The starting design was an antibody Fv that sat against a mostly helical face of a bacterial HicA family toxin, from a type II toxin-antitoxin system.

The target sequence: MGDEYLLARMMRSKAGWGQADLERLYLSFGFDKREGGKHSVYVHPADPRQLRATVARHTSLPTGYVQTAIRLIRLLKEIQSESDP

The starting Fv: VH: QVQLVQSGAEVKKPGASVKVSCKASGYTYSSYLAHWVRQAPGQGLEWMGRINIYSGITKYAPRLQDRVTMTRDTSTSTVYMELSSLRSEDTAVYYCARRYDLVTLYWGQGTTVTVSS VL: DVVMTQSPLSLPVTLGQPASISCKSSQSVIDYLLFSELNWFQQRPGQSPRRLIYETSNRDSGVPDRFSGSGSGTDFTLKISRVEAEDVGVYYCMQRNYKRWTFGQGTRLEIK

All structures and binding effects here were computed, not measured. Numbering runs sequentially along each chain, and residues without a heavy-chain or light-chain label belong to the target.

The Fv straddled the helix carrying R71, R74 and E78. Light-chain E37 and E55 formed salt bridges with the arginines, while light-chain R96 and heavy-chain R99 paired with E78. To one side, light-chain F35 lay on a patch around L7 and M11; to the other, CDR-H2 met the loop at S81 and E82. Each design was built on the best so far, which I'll call the template.

We begin with heavy-chain L102→F in CDR-H3, where leucine rested against R71 and L72. The binder bearing it was predicted to engage the target far less tightly than the template. No reliable pose emerged, so I can only suggest that the ring was too bulky for this spot.

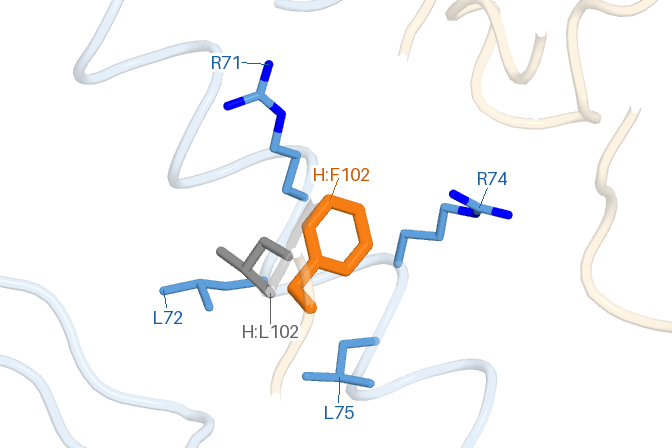
Heavy-chain L102→F near R71, L72, R74 and L75, with the old side chain gray, the new one orange and target residues blue. Each close-up shows one of several predicted models, with close polar atoms joined by dashes; the text counts only contacts that most of the models share.

Light-chain N97→R replaced a CDR-L3 asparagine that only grazed E78. Predicted binding went sharply down against the template, and the complex could not be placed with confidence. So faint a contact explains little, though a second arginine beside light-chain R96 may have crowded the loop with positive charge.

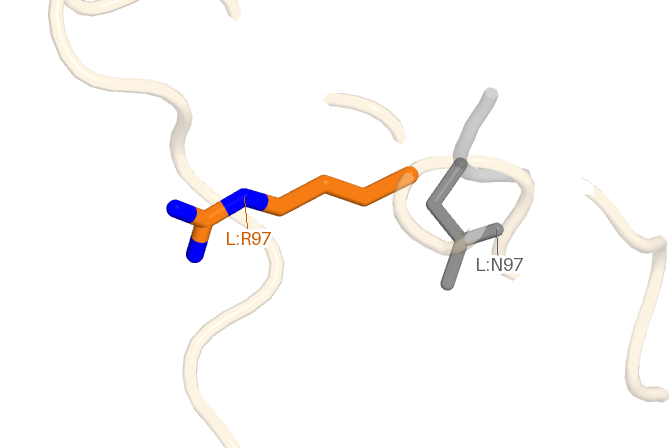
Light-chain N97→R laid onto the earlier design's pose, with no target residue close enough to draw.

Light-chain Y32→L changed a CDR-L1 tyrosine that leaned on E4. The computed binding outlook was positive, and this design became the template. Leucine settled against A8 instead, whose small, nonpolar side chain probably suited an aliphatic partner.

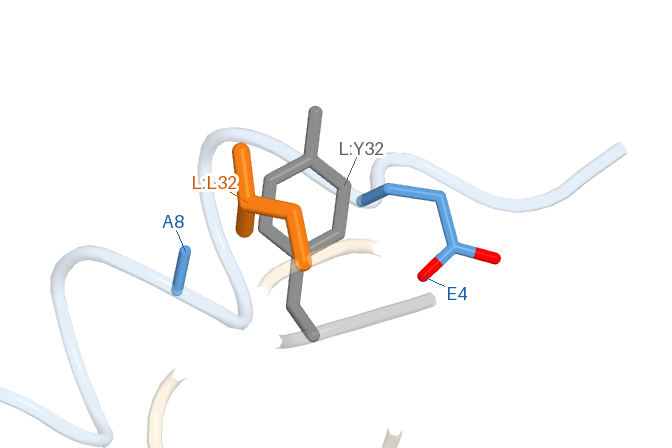
Light-chain Y32→L with target E4 and A8.

Next came light-chain Y98→P, at a CDR-L3 tyrosine lying across K77, E78 and S81. The predicted outcome was an improvement, and the mutation was carried forward. Proline kept touching K77 and E78, with a backbone hydrogen bond to S81. Light-chain E37 gained packing against R74, while light-chain F35 left I70. Proline may have stiffened the loop in a useful shape.

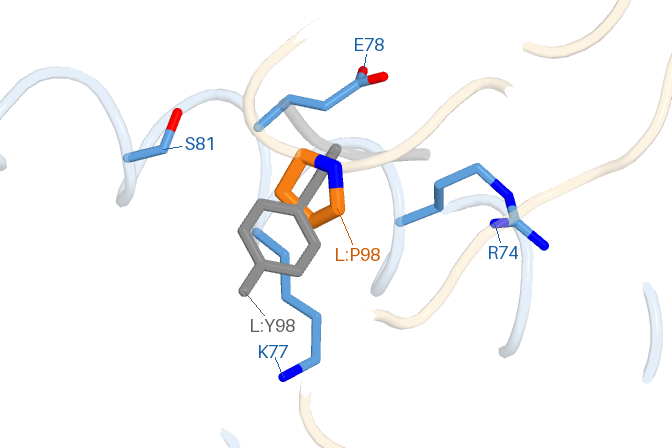
Light-chain Y98→P with target R74, K77, E78 and S81.

Heavy-chain I57→N altered a CDR-H2 isoleucine that touched E82. This binder was expected to hold the target about as tightly as the template, which stayed in place. Asparagine kept the contact and added a hydrogen bond to E82. Elsewhere, Q50 switched its hydrogen bond from heavy-chain Y32 to the backbone of heavy-chain S30, and light-chain F35 regained I70. The bond to E82 perhaps only repaid the cost of displacing water.

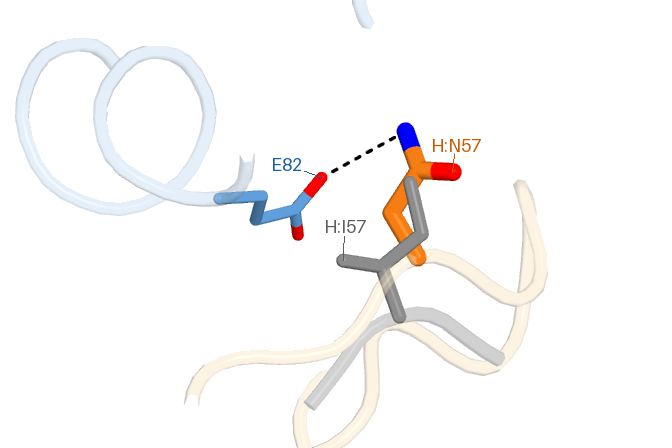
Heavy-chain I57→N with target E82.

Heavy-chain V103→E put an acid where a CDR-H3 valine pressed against R71. Modelled binding fell far below the template's. Yet glutamate kept that contact and even formed a salt bridge with R71, so the contacts don't explain the loss. Possibly it was costly to bury another acid near light-chain E55, which already paired with that arginine.

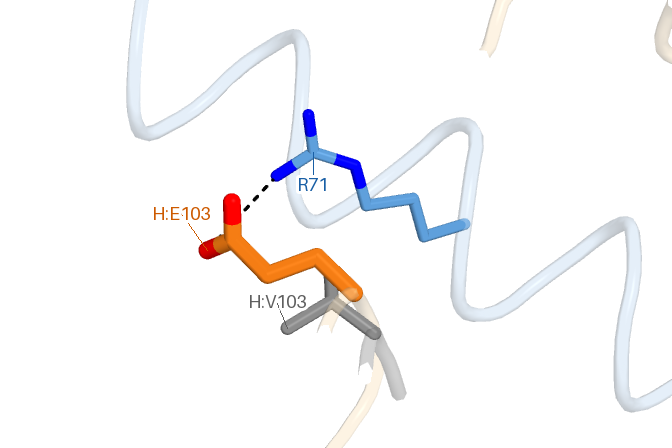
Heavy-chain V103→E with target R71.

Light-chain E37→Y exchanged the CDR-L1 glutamate that lay against R74. The predicted outlook was strongly negative relative to the template. There was no trustworthy pose to inspect, but a large neutral ring was presumably a poor substitute for an acid beside arginine.

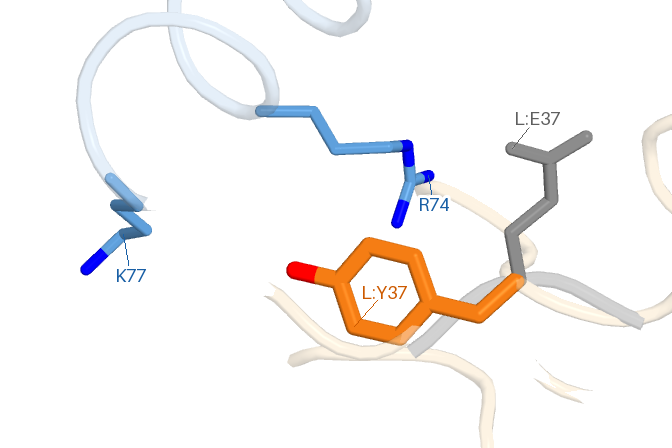
Light-chain E37→Y laid onto the earlier design's pose, with target R74 and K77.

Next door, light-chain S36→R replaced a serine that just brushed R74. The computed result was a loss of engagement compared with the template. Arginine hardly reached R74 either, so it may have brought charge repulsion with no useful contact in return.

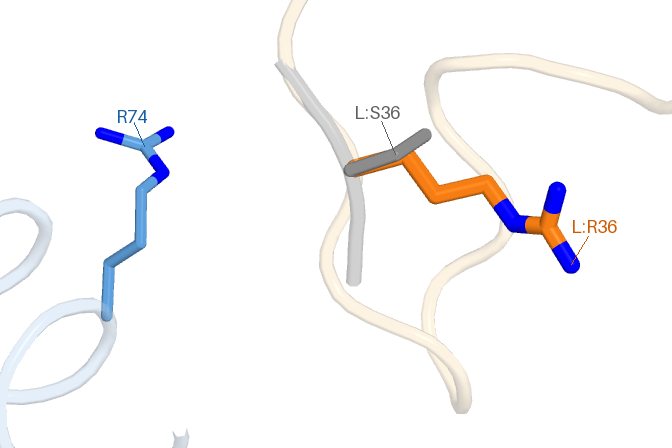
Light-chain S36→R with target R74.

Heavy-chain S31→I changed a CDR-H1 serine on the fringe of D47, R49 and Q50. The design was predicted to bind about as tightly as the template and was not kept. Isoleucine found no lasting partner, suggesting that this side chain contributed little.

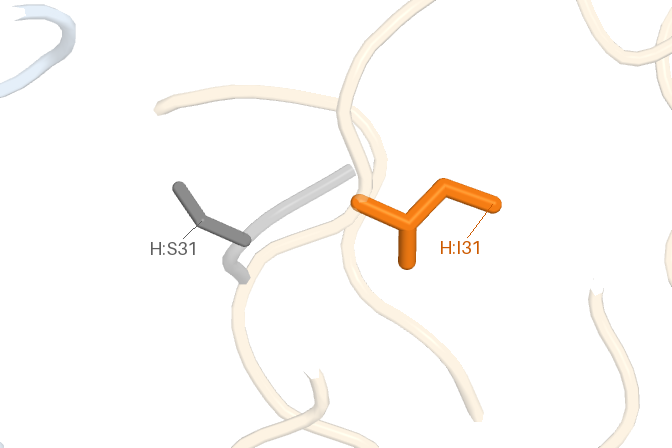
Heavy-chain S31→I, with the old binder laid onto the new pose and no target residue close enough to draw.

Heavy-chain L33→F/N52→H changed a CDR-H1 leucine that touched E78 and a CDR-H2 asparagine that lay against E82 and hydrogen-bonded to it. Predicted binding went up, and both mutations entered the template. Phenylalanine spread over L75, E78 and I79, while histidine hydrogen-bonded to D47 and nestled against D47 and I79. Heavy-chain Y54 picked up A46 and D47, and heavy-chain R50 packed against E78, although some CDR-H2 contacts with S81 and E82 disappeared. Fuller coverage of the helix and the D47 loop probably helped, but neither mutation can take the credit alone.

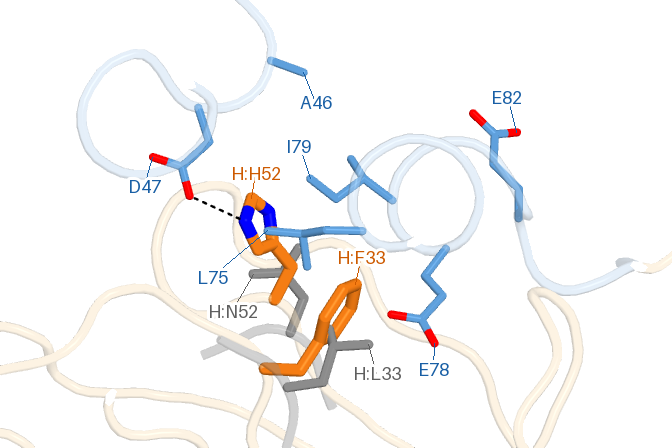
Heavy-chain L33→F/N52→H with target A46, D47, L75, E78, I79 and E82.

Light-chain E55→Y replaced the CDR-L2 glutamate that hydrogen-bonded to Q67 and formed salt bridges with R71 and R74. Against the new template, the modelled outlook was strongly negative. The pose was uncertain, but losing the charge that paired with both arginines was a likely cause.

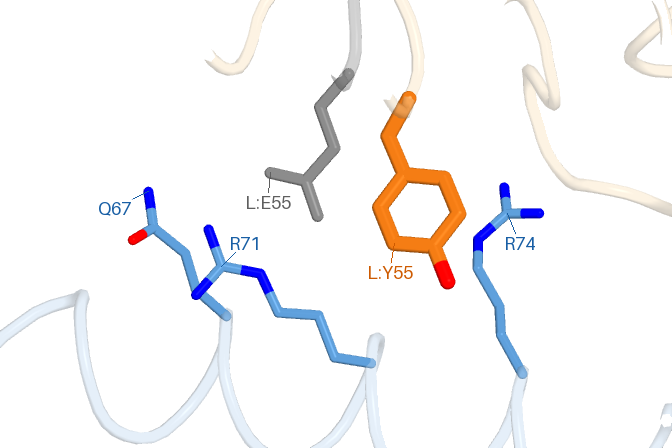
Light-chain E55→Y with target Q67, R71 and R74.

Light-chain E55→D shortened that same partner of Q67, R71 and R74 by one carbon. The predicted outcome was a loss against the template, though milder than with tyrosine. Aspartate held no stable target contact, while the backbone of heavy-chain S30 gained a hydrogen bond to Q50. Apparently the position needed reach as well as charge.

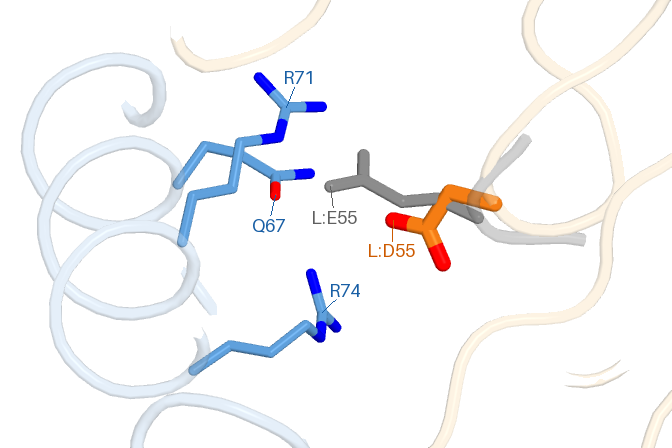
Light-chain E55→D with target Q67, R71 and R74.

Heavy-chain K59→Q/light-chain E55→S changed that glutamate together with a CDR-H2 lysine, which touched E82 and S83 and hydrogen-bonded to the E82 backbone. This binder was computed to engage far less tightly than the template. Glutamine only skimmed S83, and serine had no consistent partner. The missing salt bridges could account for much of the loss, but the two effects were not separated.

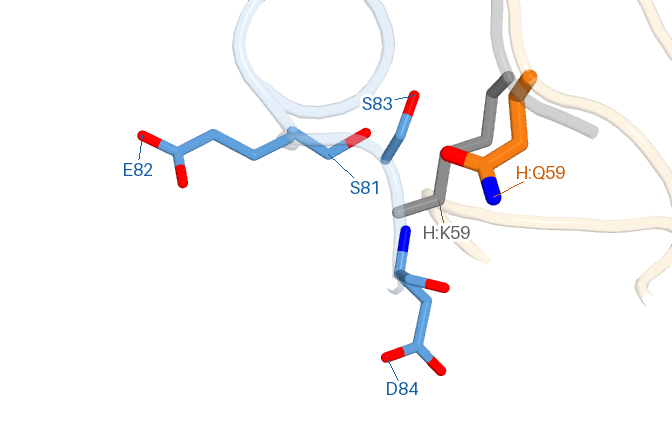
Heavy-chain K59→Q with target S81, E82, S83 and D84.

Heavy-chain H52→A trimmed the histidine that met D47 and I79. Expected binding went down against the template. Alanine made no persistent contact, heavy-chain Y54 lost A46 and P48, and heavy-chain R50 lost its packing against E78, although heavy-chain I57 regained E82. I infer that histidine both gripped the target and helped position its neighbours.

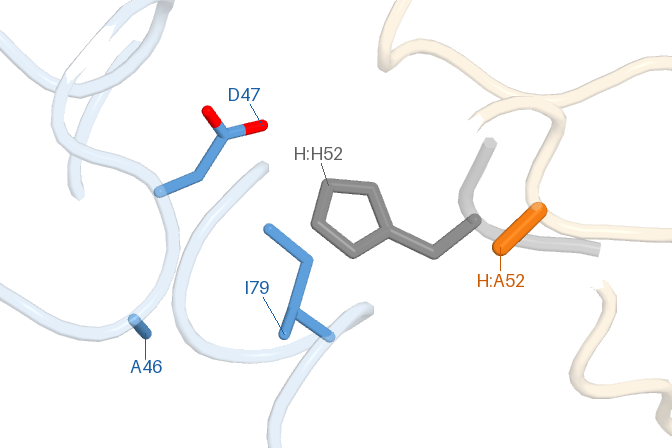
Heavy-chain H52→A with target A46, D47 and I79.

Heavy-chain Y54→N swapped a CDR-H2 tyrosine lying over A46, D47 and P48. The predicted outlook was roughly neutral, and the template stood. Asparagine hydrogen-bonded to D47, which plausibly offset the lost ring packing.

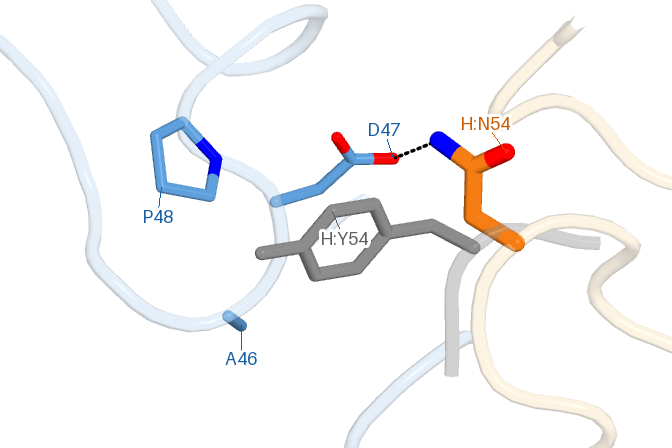
Heavy-chain Y54→N with target A46, D47 and P48.

Heavy-chain K59→E/V103→K changed the lysine at E82 and S83 along with the valine against R71. The computed outcome was a large loss relative to the template, with no dependable pose. Each mutation could have brought like charges together, an acid beside E82 and a base beside R71, but their shares remained unknown.

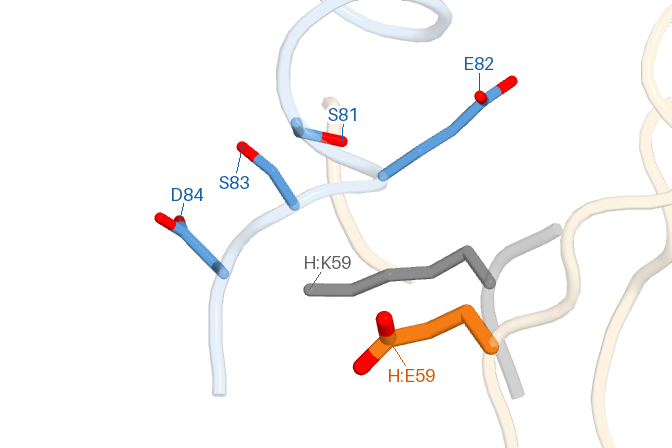
Heavy-chain K59→E with target S81, E82, S83 and D84.

The best design overall therefore carried light-chain Y32→L/Y98→P and heavy-chain L33→F/N52→H. It was predicted to bind far better than the start, with a confidently modelled interface.

Its sequence: VH: QVQLVQSGAEVKKPGASVKVSCKASGYTYSSYFAHWVRQAPGQGLEWMGRIHIYSGITKYAPRLQDRVTMTRDTSTSTVYMELSSLRSEDTAVYYCARRYDLVTLYWGQGTTVTVSS VL: DVVMTQSPLSLPVTLGQPASISCKSSQSVIDLLLFSELNWFQQRPGQSPRRLIYETSNRDSGVPDRFSGSGSGTDFTLKISRVEAEDVGVYYCMQRNPKRWTFGQGTRLEIK

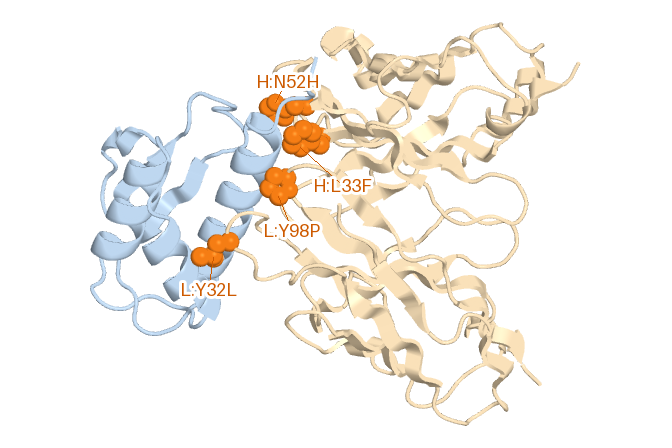
The whole final complex, with the target pale blue, the binder pale orange and side chains that differ from the start as orange spheres.

So what did this target want? At the centre, the predictions favored glutamates at light-chain 37 and 55 to meet R74 and R71, with light-chain R96 answering E78. They favored aliphatic side chains at heavy-chain 102 and 103 against the same helix, and leucine at light-chain 32 against A8, near light-chain F35 on its nonpolar patch. Proline suited light-chain 98. Phenylalanine and histidine together suited heavy-chain 33 and 52, covering L75, I79 and D47, while heavy-chain K59 held the E82 loop. Heavy-chain 31, 54 and 57 tolerated the substitutions tried.

The predictions argued against shortening or removing the central acids, putting an aromatic ring at heavy-chain 102 or a charge at heavy-chain 103, cutting back heavy-chain H52, and adding arginine at light-chain 36 or 97.